# Antibody substitutions against a DUF1840 domain-containing protein from Vibrio

Target sequence: MLVKFSCKSYSNIIMFHDIASHMLKMMGQSTNIPGVIEAEDVPSALEHLQQSLKHESDLPEIESFEDDEDVMGNAVSLKNRALPLIELLSAASRDKCDVMWDKE

Starting Fv, with VH and VL each numbered sequentially: VH: EVQLQQSGAELVKPGASVKLSCKASGYSFTYYSIHWVKQRPGRGLEWIGRIFPLDDYTKYNEKFKSKATLTVDKPSSTAYMQLSSLTSEDSAVYYCARFADSNSPELDYWGQGTTLTVSS VL: QAVVTQESALTTSPGETVTLTCRSSTGAVTTSNGANWVQEKPDHLFTGLIGGTSNRMPGVPARFSGSLIGNKAALTITGAQTEDEAIYFCALIYDDVLVFGGGTKLTVL

Co-folded model of the target and the binder:
């Protein structure tokens, strides 16, 4: 089955249930579906995910500053390099929104 | 530009093993699962499995679990599929494809295919 | 094991609207099945068209649309063109497994 992550400030991120379970563990969350992270806890969940991803990836090859420094494409390149769920969590953290996940 | 470049055609004997490659470029390799698909004439497409390069997590179609082994090499952005104990039933074109986790989850980019011929 | 069924062949004419369907052996197709539509043109050229049931890939012509019709996923080509002659596969997601249909050969005469 597919699992949908949602918050009010970002487009939904939909993935395979087994991948979603891996992401939830890296976020320090329960793998029960459905679930929620309240807005005040989103920054901590984001930080846990980012720390776990550093341990899984030594150094992303295309996360170099050269691609990030493209004039008009810089912001798009940064978004294309970030894991989509990180972008959702970052938006929810900035906008102080709850993050929810449920079966698609 | 997202590209998946697959290795060239293989001609192998029954009982052997072969390792097919799929080199990715133009995107963050570790964040997108790579799926493998088998095509035989008149038999459509069969999903073999996927690998998530970030943590090497794999999911297989049970039909292929004893036939195929999926691996990645993150530094070269290359996915591999090893097929073991080859028979004539393994003769097919094999594709790799990228799956995007998004609001439109799909197999968005495909490799050009690798033709495998198993012949005695 | 789930079986995904498509029409084996359809014939249409330039300018006509044609709908390809994708049926599940397990019941009604829903958005949870995340229907994918891919096009195979001659020389094994595969192109993703539709994902998540209805979302068109960037660069895919607007004449292609995906939907749920009745209990099936559907790919509609509104105003078919001769270049749309191809084989169209749907894939449905069950739990964490993809299952492809047998493909529909679309002929545009």
């Amino acid at each position: 089955m597919l699992v949908k992550f949602s918050c009010k400030s970002y487009s939904n991120i939909i993935m395979f249930h087994d991948i979603a379970s891996h992401m939830l563990k890296m976020m320090g969350q329960s793998t029960n579906i459905p679930g929620v992270i309240e807005a005040e806890d989103v920054p901590s969940a984001l930080e846990h995910l980012q720390q776990s991803l550093k341990h899984e990836s030594d150094l992303p090859e295309i996360e170099s500053f050269e691609d990030d420094e493209d004039v008009m494409g810089n912001a798009v390149s940064l978004k294309n390099r970030a894991l989509p769920l990180i972008e959702l969590l970052s938006a929810a953290s900035r906008d102080k929104c709850d993050v929810m996940w449920d079966k698609e | 530009e997202v590209q998946l470049q697959q290795s060239g055609a293989e001609l192998v004997k029954p009982g052997a093993s072969v390792k097919l490659s799929c080199k990715a470029s133009g995107y963050s390799f570790t964040y997108y699962s790579i799926h493998w698909v088998k095509q035989r004439p008149g038999r459509g497409l069969e999903w073999i499995g996927r690998i998530f390069p970030l943590d090497d997590y794999t999911k297989y179609n049970e039909k292929f679990k004893s036939k195929a082994t999926l691996t990645v090499d993150k530094p070269s952005s290359t996915a591999y599929m090893q097929l073991s104990s080859l028979t004539s039933e393994d003769s097919a074109v094999y594709y790799c494809a990228r799956f995007a986790d998004s609001n439109s989850p799909e197999l968005d980019y495909w490799g050009q295919g690798t033709t495998l011929t198993v012949s005695s | 094991q789930a079986v995904v069924t498509q029409e084996s062949a359809l014939t249409t004419s330039p300018g006509e609207t044609v709908t390809l369907t994708c049926r599940s052996s397990t019941g009604a197709v829903t958005t949870s099945n995340g229907a994918n539509w891919v096009q195979e043109k001659p020389d094994h050229l595969f192109t993703g068209l539709i994902g998540g049931t209805s979302n068109r890939m960037p660069g895919v012509p607007a004449r292609f649309s995906g939907s749920l019709i009745g209990n099936k996923a559907a790919l509609t080509i509104t105003g078919a063109q001769t270049e749309d002659e191809a084989i169209y596969f749907c894939a449905l997601i069950y739990d964490d497994v993809l299952v492809f249909g047998g493909g529909t050969k679309l002929t545009v005469l």

All structures and outcomes described here are computed by a structural model and, although plausible, have not been verified by measurement.

## CDR-H2 and CDR-H3

The first candidate has leucine in place of VH Phe52 and phenylalanine in place of VH Tyr57. In the starting design, VH Phe52 rests on target Ile19 and Met23, while VH Tyr57 lies against target Asp18 and His22 and hydrogen-bonds to the aspartate. Predicted binding is improved, and this candidate becomes the incumbent, the design on which further substitutions are made.

VH Leu52 only grazes target Met23. VH Phe57 has no hydroxyl to offer, but covers target Ile19 as well as Asp18 and His22. Elsewhere, VH Asp55 settles against target His22, and VL Ser32 gains a backbone hydrogen bond with target Leu2. The smaller leucine may let the neighbouring ring lie more closely on this helix, although neither substitution can be credited alone.

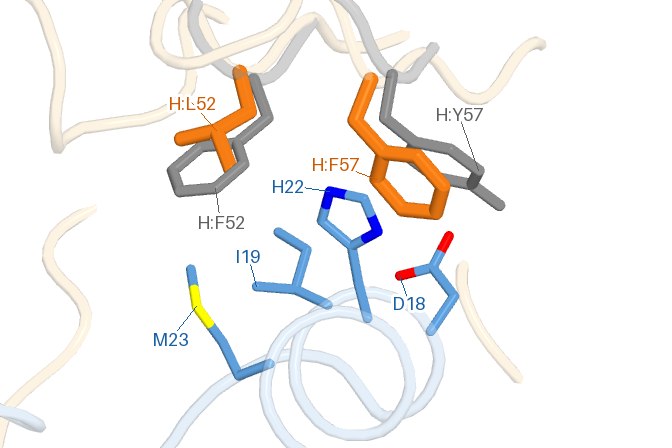
Leucine in place of VH Phe52 and phenylalanine in place of VH Tyr57, with old side chains in gray, new ones in orange, and target Asp18, Ile19, His22 and Met23 in blue. These views use one predicted model apiece and draw its polar contacts as dashes; some don't hold up in repeat predictions, and the text doesn't count them.

The next candidate puts leucine in place of VH Glu106, a CDR-H3 residue with no consistent target contact. Predicted binding is essentially unchanged, so the incumbent stays. The leucine finds no partner either, and an added hydrophobic group presumably offers little where it cannot be buried against the target.

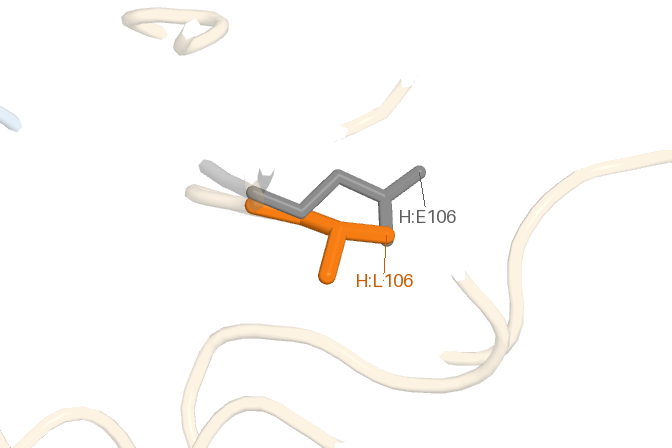
Leucine in place of VH Glu106, with no target residue near enough to be drawn.

## CDR-H1 and CDR-L3

Lysine in place of VH Tyr31 is combined with glycine in place of VL Asp96. The tyrosine leans on target Ala82 and Leu83. The aspartate lies against target His17 and Asp18 and hydrogen-bonds to their backbone, despite sharing the charge of Asp18. Computed binding goes down sharply, and both substitutions are dropped.

The model no longer places the antibody with confidence, so no new contacts can be read. Lysine is a poor replacement for a ring on a nonpolar patch, while glycine removes side-chain hydrogen bonding and loosens the loop. Either could be responsible, and any relief of charge repulsion does not appear to compensate.

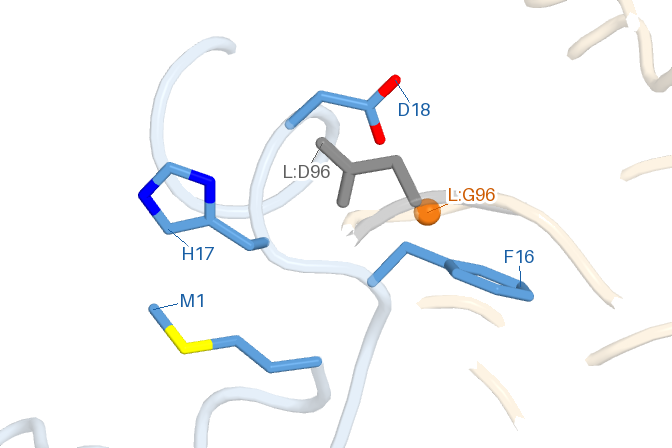
Glycine in place of VL Asp96, overlaid on the incumbent's pose beside target Met1, Phe16, His17 and Asp18.

Another candidate carries lysine in place of VL Ile93, which nestles among target Met1, Leu2 and Phe16. The modelled interaction gets much weaker, and the isoleucine is retained. No reliable binding arrangement emerges. The likely reason is that a flexible, charged side chain can neither fill this hydrophobic cluster as isoleucine does nor find an opposite charge within it.

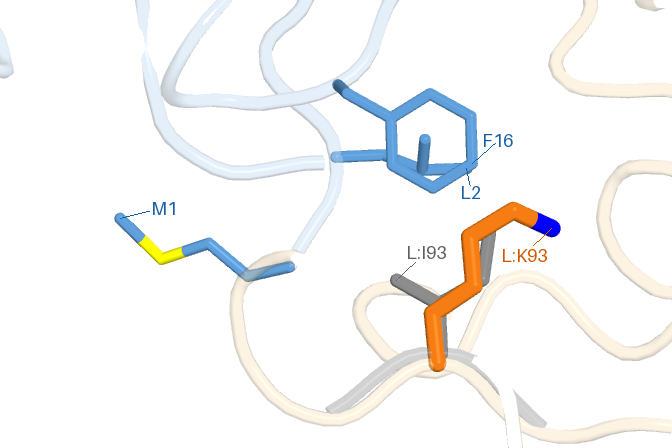
Lysine in place of VL Ile93, superimposed on the incumbent's pose with target Met1, Leu2 and Phe16.

## CDR-H1 and the contact with target His22

Aspartate in place of VH Tyr32 comes together with leucine in place of VH Phe57. The tyrosine has no lasting target contact, whereas the phenylalanine spans target Asp18, Ile19 and His22. The pair is expected to reduce affinity and is not kept.

VH Asp32 also stays clear of the target, and VH Leu57 holds target Asp18 and Ile19 but no longer reaches His22. VH Arg50 picks up target Ile19 and VL Asp96 picks up target Phe16, while VL Ser32 loses its backbone bond with target Leu2. Leucine may lack the breadth of a ring, though the new aspartate could also disturb CDR-H1.

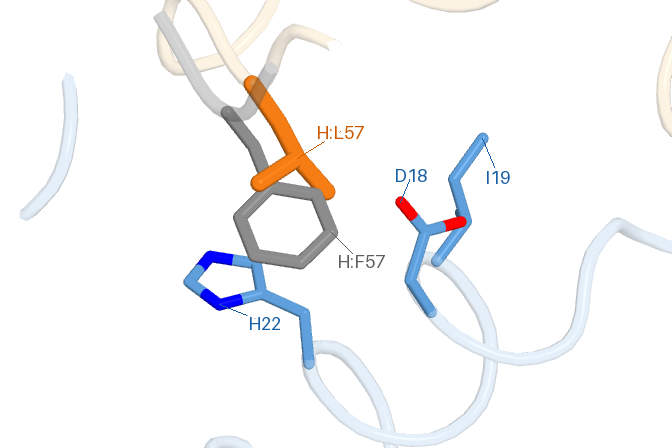
Leucine in place of VH Phe57, shown with target Asp18, Ile19 and His22.

The following candidate has serine in place of VH Thr30, which touches target Leu59, and arginine in place of VH Phe57, the ring over target Asp18, Ile19 and His22. Predicted binding is reduced, leaving the incumbent as it is.

VH Ser30 only brushes target Leu59. VH Arg57 lies against target His22 and hydrogen-bonds to it, but abandons Ile19 and forms no salt bridge with Asp18. Although VH Leu52 now meets target Ile19, VH Asp55 loses its packing on target His22, and VL Thr31 and Ser32 lose contacts with target Glu104 and Leu2, respectively. As with leucine, narrower coverage of the helix is a plausible cause, but again the accompanying substitution may contribute.

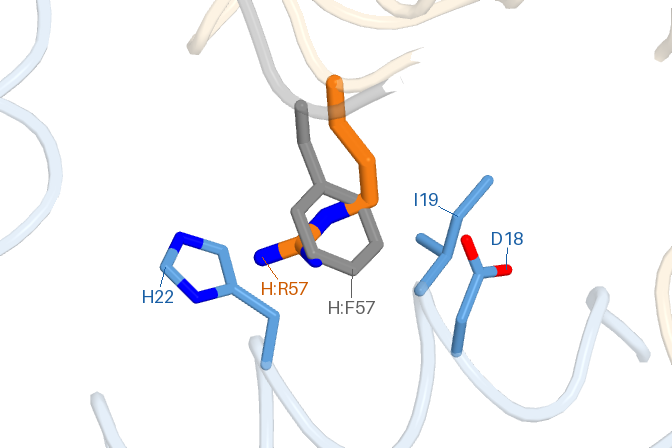
Arginine in place of VH Phe57, next to target Asp18, Ile19 and His22.

## The target's N-terminus and Ile14

In VL, tyrosine in place of Gly34 is paired with leucine in place of Ile93. The glycine lies at the very edge of contact with target Leu2, and the isoleucine sits among target Met1, Leu2 and Phe16. The modelled interaction becomes far weaker, and neither substitution survives.

The position of the antibody is now too uncertain to assign contacts. A tyrosine may not fit where glycine leaves so little room, and leucine, although hydrophobic, branches differently from isoleucine. This pair cannot show whether leucine alone would be tolerated.

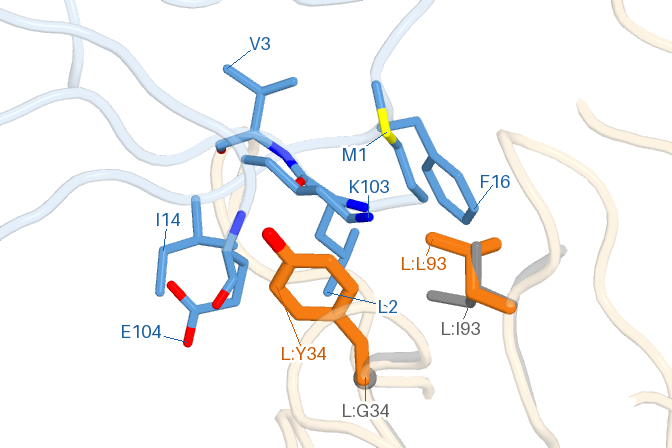
Leucine in place of VL Ile93 and tyrosine in place of VL Gly34, overlaid on the incumbent's pose with target Met1, Leu2, Val3, Ile14, Phe16, Lys103 and Glu104.

Asparagine in place of VH Pro105 alters a CDR-H3 residue that rests on target Ile14. Computed binding goes down steeply, so the proline stays.

The asparagine still touches target Ile14, but the backbone hydrogen bonds from VH Ser102 to target Ile14 and from VH Asn103 to target Asn12 both disappear. VL Asp96 also trades its bond to the backbone of target His17 for another hydrogen bond to that residue. Proline restricts backbone rotation, and here it probably holds the loop in a shape that pairs with the target's strand.

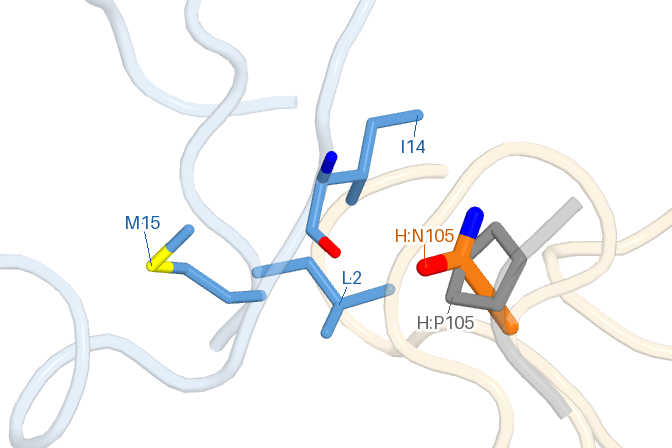
Asparagine in place of VH Pro105, with target Leu2, Ile14 and Met15.

A further candidate introduces proline in place of VL Tyr94, which makes only glancing contact with target Met1. This substitution is expected to enhance affinity, and the candidate takes over as the incumbent.

VL Pro94 forms a backbone hydrogen bond with target Met1, necessarily through its carbonyl, since proline has no amide hydrogen. VH Arg50 gains contact with target Ile19, VH Pro105 with target Leu2, and VL Ser32 adds a backbone bond with target Glu104. VL Asp96 loses its bond to the backbone of target His17. The tyrosine ring seems to have contributed little, whereas proline may set CDR-L3 in a conformation suited to the target's N-terminus.

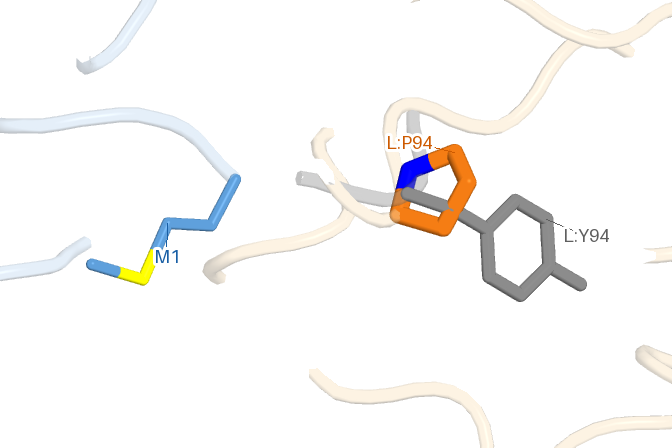
Proline in place of VL Tyr94, beside target Met1.

## Polar residues of the VH loops

Tyrosine in place of VH Arg50 is tried with arginine in place of VH Asp55. The original arginine forms a salt bridge with target Asp18 and lies across Phe16 and Ile19. The aspartate hydrogen-bonds to target His22 and sits against that residue and Glu56. Predicted binding is greatly reduced, and the pair is discarded.

The model finds no dependable arrangement for the complex. Tyrosine cannot supply the salt bridge, and arginine replaces a short hydrogen-bond acceptor with a long donor. Either loss might outweigh any attraction to target Glu56.

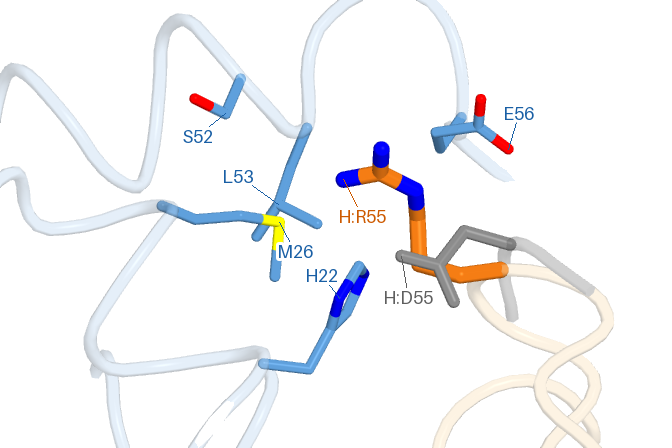
Arginine in place of VH Asp55, among target His22, Met26, Ser52, Leu53 and Glu56.

The next substitution is glycine in place of VH Asp101, which lies against target Met15. The modelled interaction gets weaker, and the incumbent is retained.

The glycine makes its own backbone hydrogen bond with target Ile14, but those of VH Ser102 and Asn103 with the strand are lost, as is the bond between VL Pro94 and target Met1. Added flexibility probably lets CDR-H3 slip into a less extensive pairing.

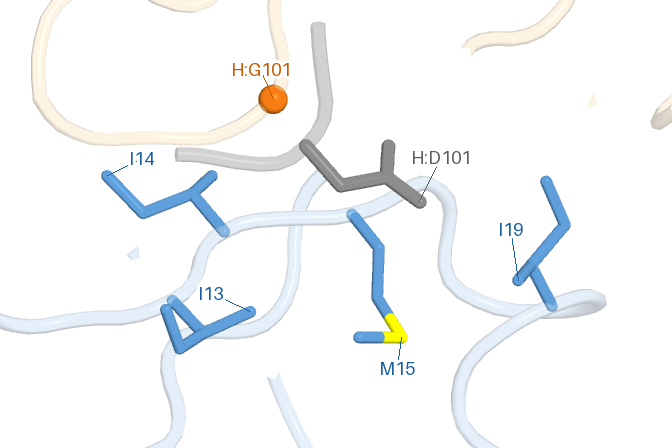
Glycine in place of VH Asp101, shown with target Ile13, Ile14, Met15 and Ile19.

Glutamate in place of VH Ser28 changes a residue that skims the target loop from Leu78 to Arg81. Computed binding stays about level, and the substitution is not adopted. Despite the nearby target Lys79 and Arg81, the glutamate makes no persistent contact, perhaps because it remains in solvent. VL Ser32 loses its backbone-to-backbone bond with target Glu104, without evident cost.

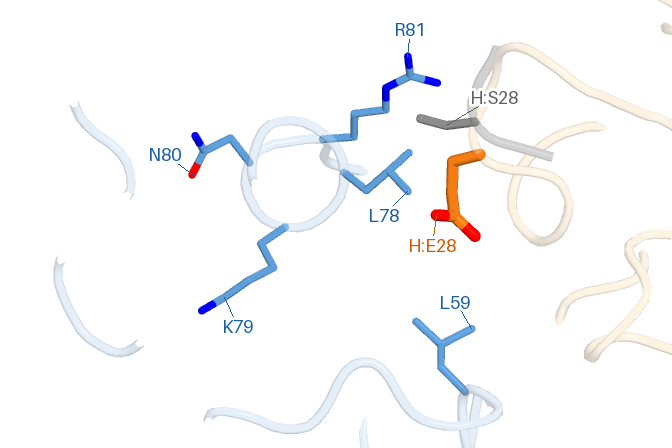
Glutamate in place of VH Ser28, near target Leu59, Leu78, Lys79, Asn80 and Arg81.

Another candidate has tyrosine in place of VH Asn103, whose backbone hydrogen-bonds with that of target Asn12. Predicted binding is reduced, so the asparagine remains.

The tyrosine hydrogen-bonds to target Tyr10 and lies against Tyr10, Ser11 and Ile13, but the bond with Asn12 is gone. Accommodating the ring may pull the loop away from the strand, a cost that the added side-chain contacts apparently do not repay.

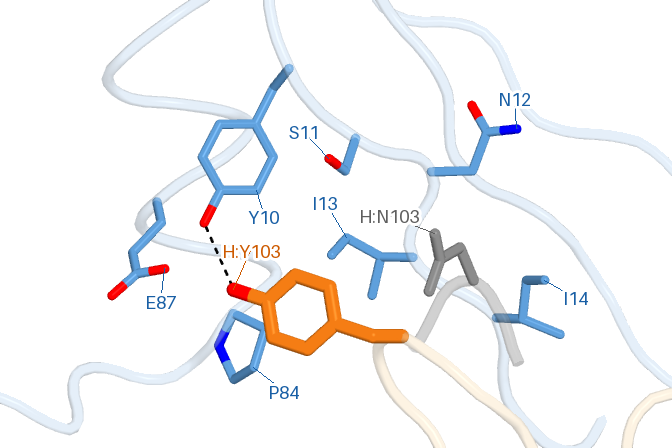
Tyrosine in place of VH Asn103, with target Tyr10, Ser11, Asn12, Ile13, Ile14, Pro84 and Glu87.

## Around target Phe16

Methionine in place of VH Phe99 is combined with threonine in place of VL Val97. The phenylalanine sits against target Phe16, which the valine scarcely reaches. Computed binding drops heavily, and neither is carried forward. The antibody has no well-defined position on the target. Loss of the aromatic contact is the more obvious explanation, although this candidate cannot separate the two effects.

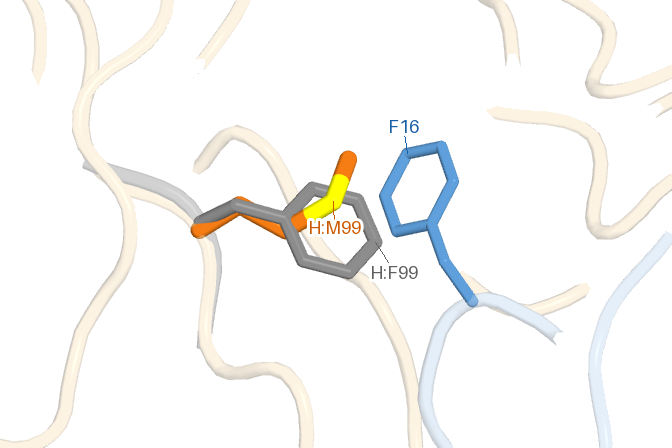
Methionine in place of VH Phe99, superimposed on the incumbent's pose beside target Phe16.

Methionine in place of VH Phe99 is also examined alone, changing the partner of target Phe16 while leaving VL Val97 intact. The modelled interaction again gets much weaker, and the incumbent stands. The placement is once more uncertain, so this substitution suffices to cause a large loss without the threonine. Hydrophobicity alone seems insufficient here, probably because a flexible thioether cannot reproduce the broad, rigid face of a ring.

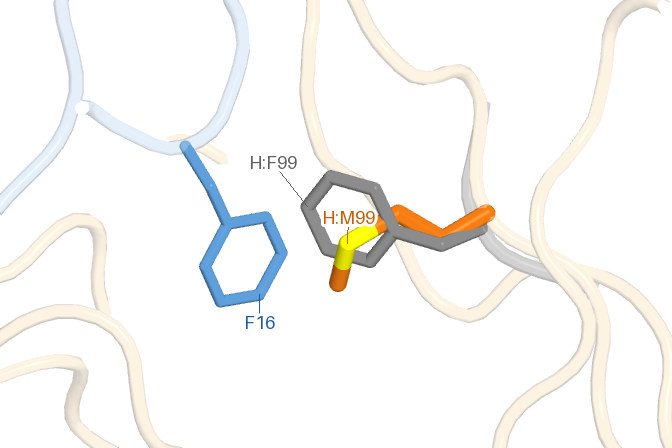
The single substitution of methionine in place of VH Phe99, overlaid on the incumbent's pose with target Phe16.

## The resulting design

The best design overall carries leucine in place of VH Phe52, phenylalanine in place of VH Tyr57 and proline in place of VL Tyr94. Its predicted binding is greatly improved over the start, and its modelled interface is of moderate confidence.

Final Fv: VH: EVQLQQSGAELVKPGASVKLSCKASGYSFTYYSIHWVKQRPGRGLEWIGRILPLDDFTKYNEKFKSKATLTVDKPSSTAYMQLSSLTSEDSAVYYCARFADSNSPELDYWGQGTTLTVSS VL: QAVVTQESALTTSPGETVTLTCRSSTGAVTTSNGANWVQEKPDHLFTGLIGGTSNRMPGVPARFSGSLIGNKAALTITGAQTEDEAIYFCALIPDDVLVFGGGTKLTVL

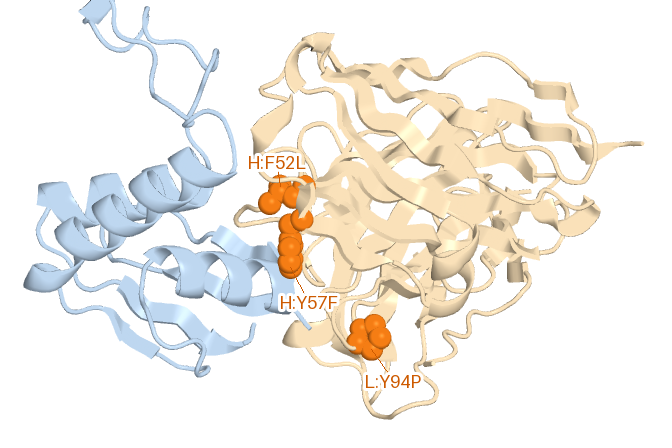
The whole final complex, with the target in pale blue, the binder in pale orange and the side chains that differ from the start as orange spheres.

## What the target asks of a binder

The predictions favor a close, largely hydrophobic enclosure of target Phe16, with an aromatic ring at VH Phe99 and a branched nonpolar side chain at VL Ile93, which also covers target Met1 and Leu2. VH His35 and Arg50 complete this enclosure. On the adjoining helix, they favor VH Phe57 across target Asp18, Ile19 and His22, together with the smaller VH Leu52.

Evidence from paired substitutions, which is less specific, supports keeping the positive VH Arg50 opposite target Asp18, the acceptor VH Asp55 at target His22, the ring of VH Tyr31 on target Ala82 and Leu83, the hydrogen bonding of VL Asp96, and the small VL Gly34.

The predictions also favor loops shaped for backbone hydrogen bonding. VL Pro94 meets target Met1, while VH Asp101 and Pro105 appear to hold VH Ser102 and Asn103 against target Ile14 and Asn12. They argue against a charge at VL position 93, methionine at VH position 99, and added flexibility or bulk that disturbs the CDR-H3 pairing. The substitutions tried at the peripheral VH positions 28 and 106 offer no computed gain.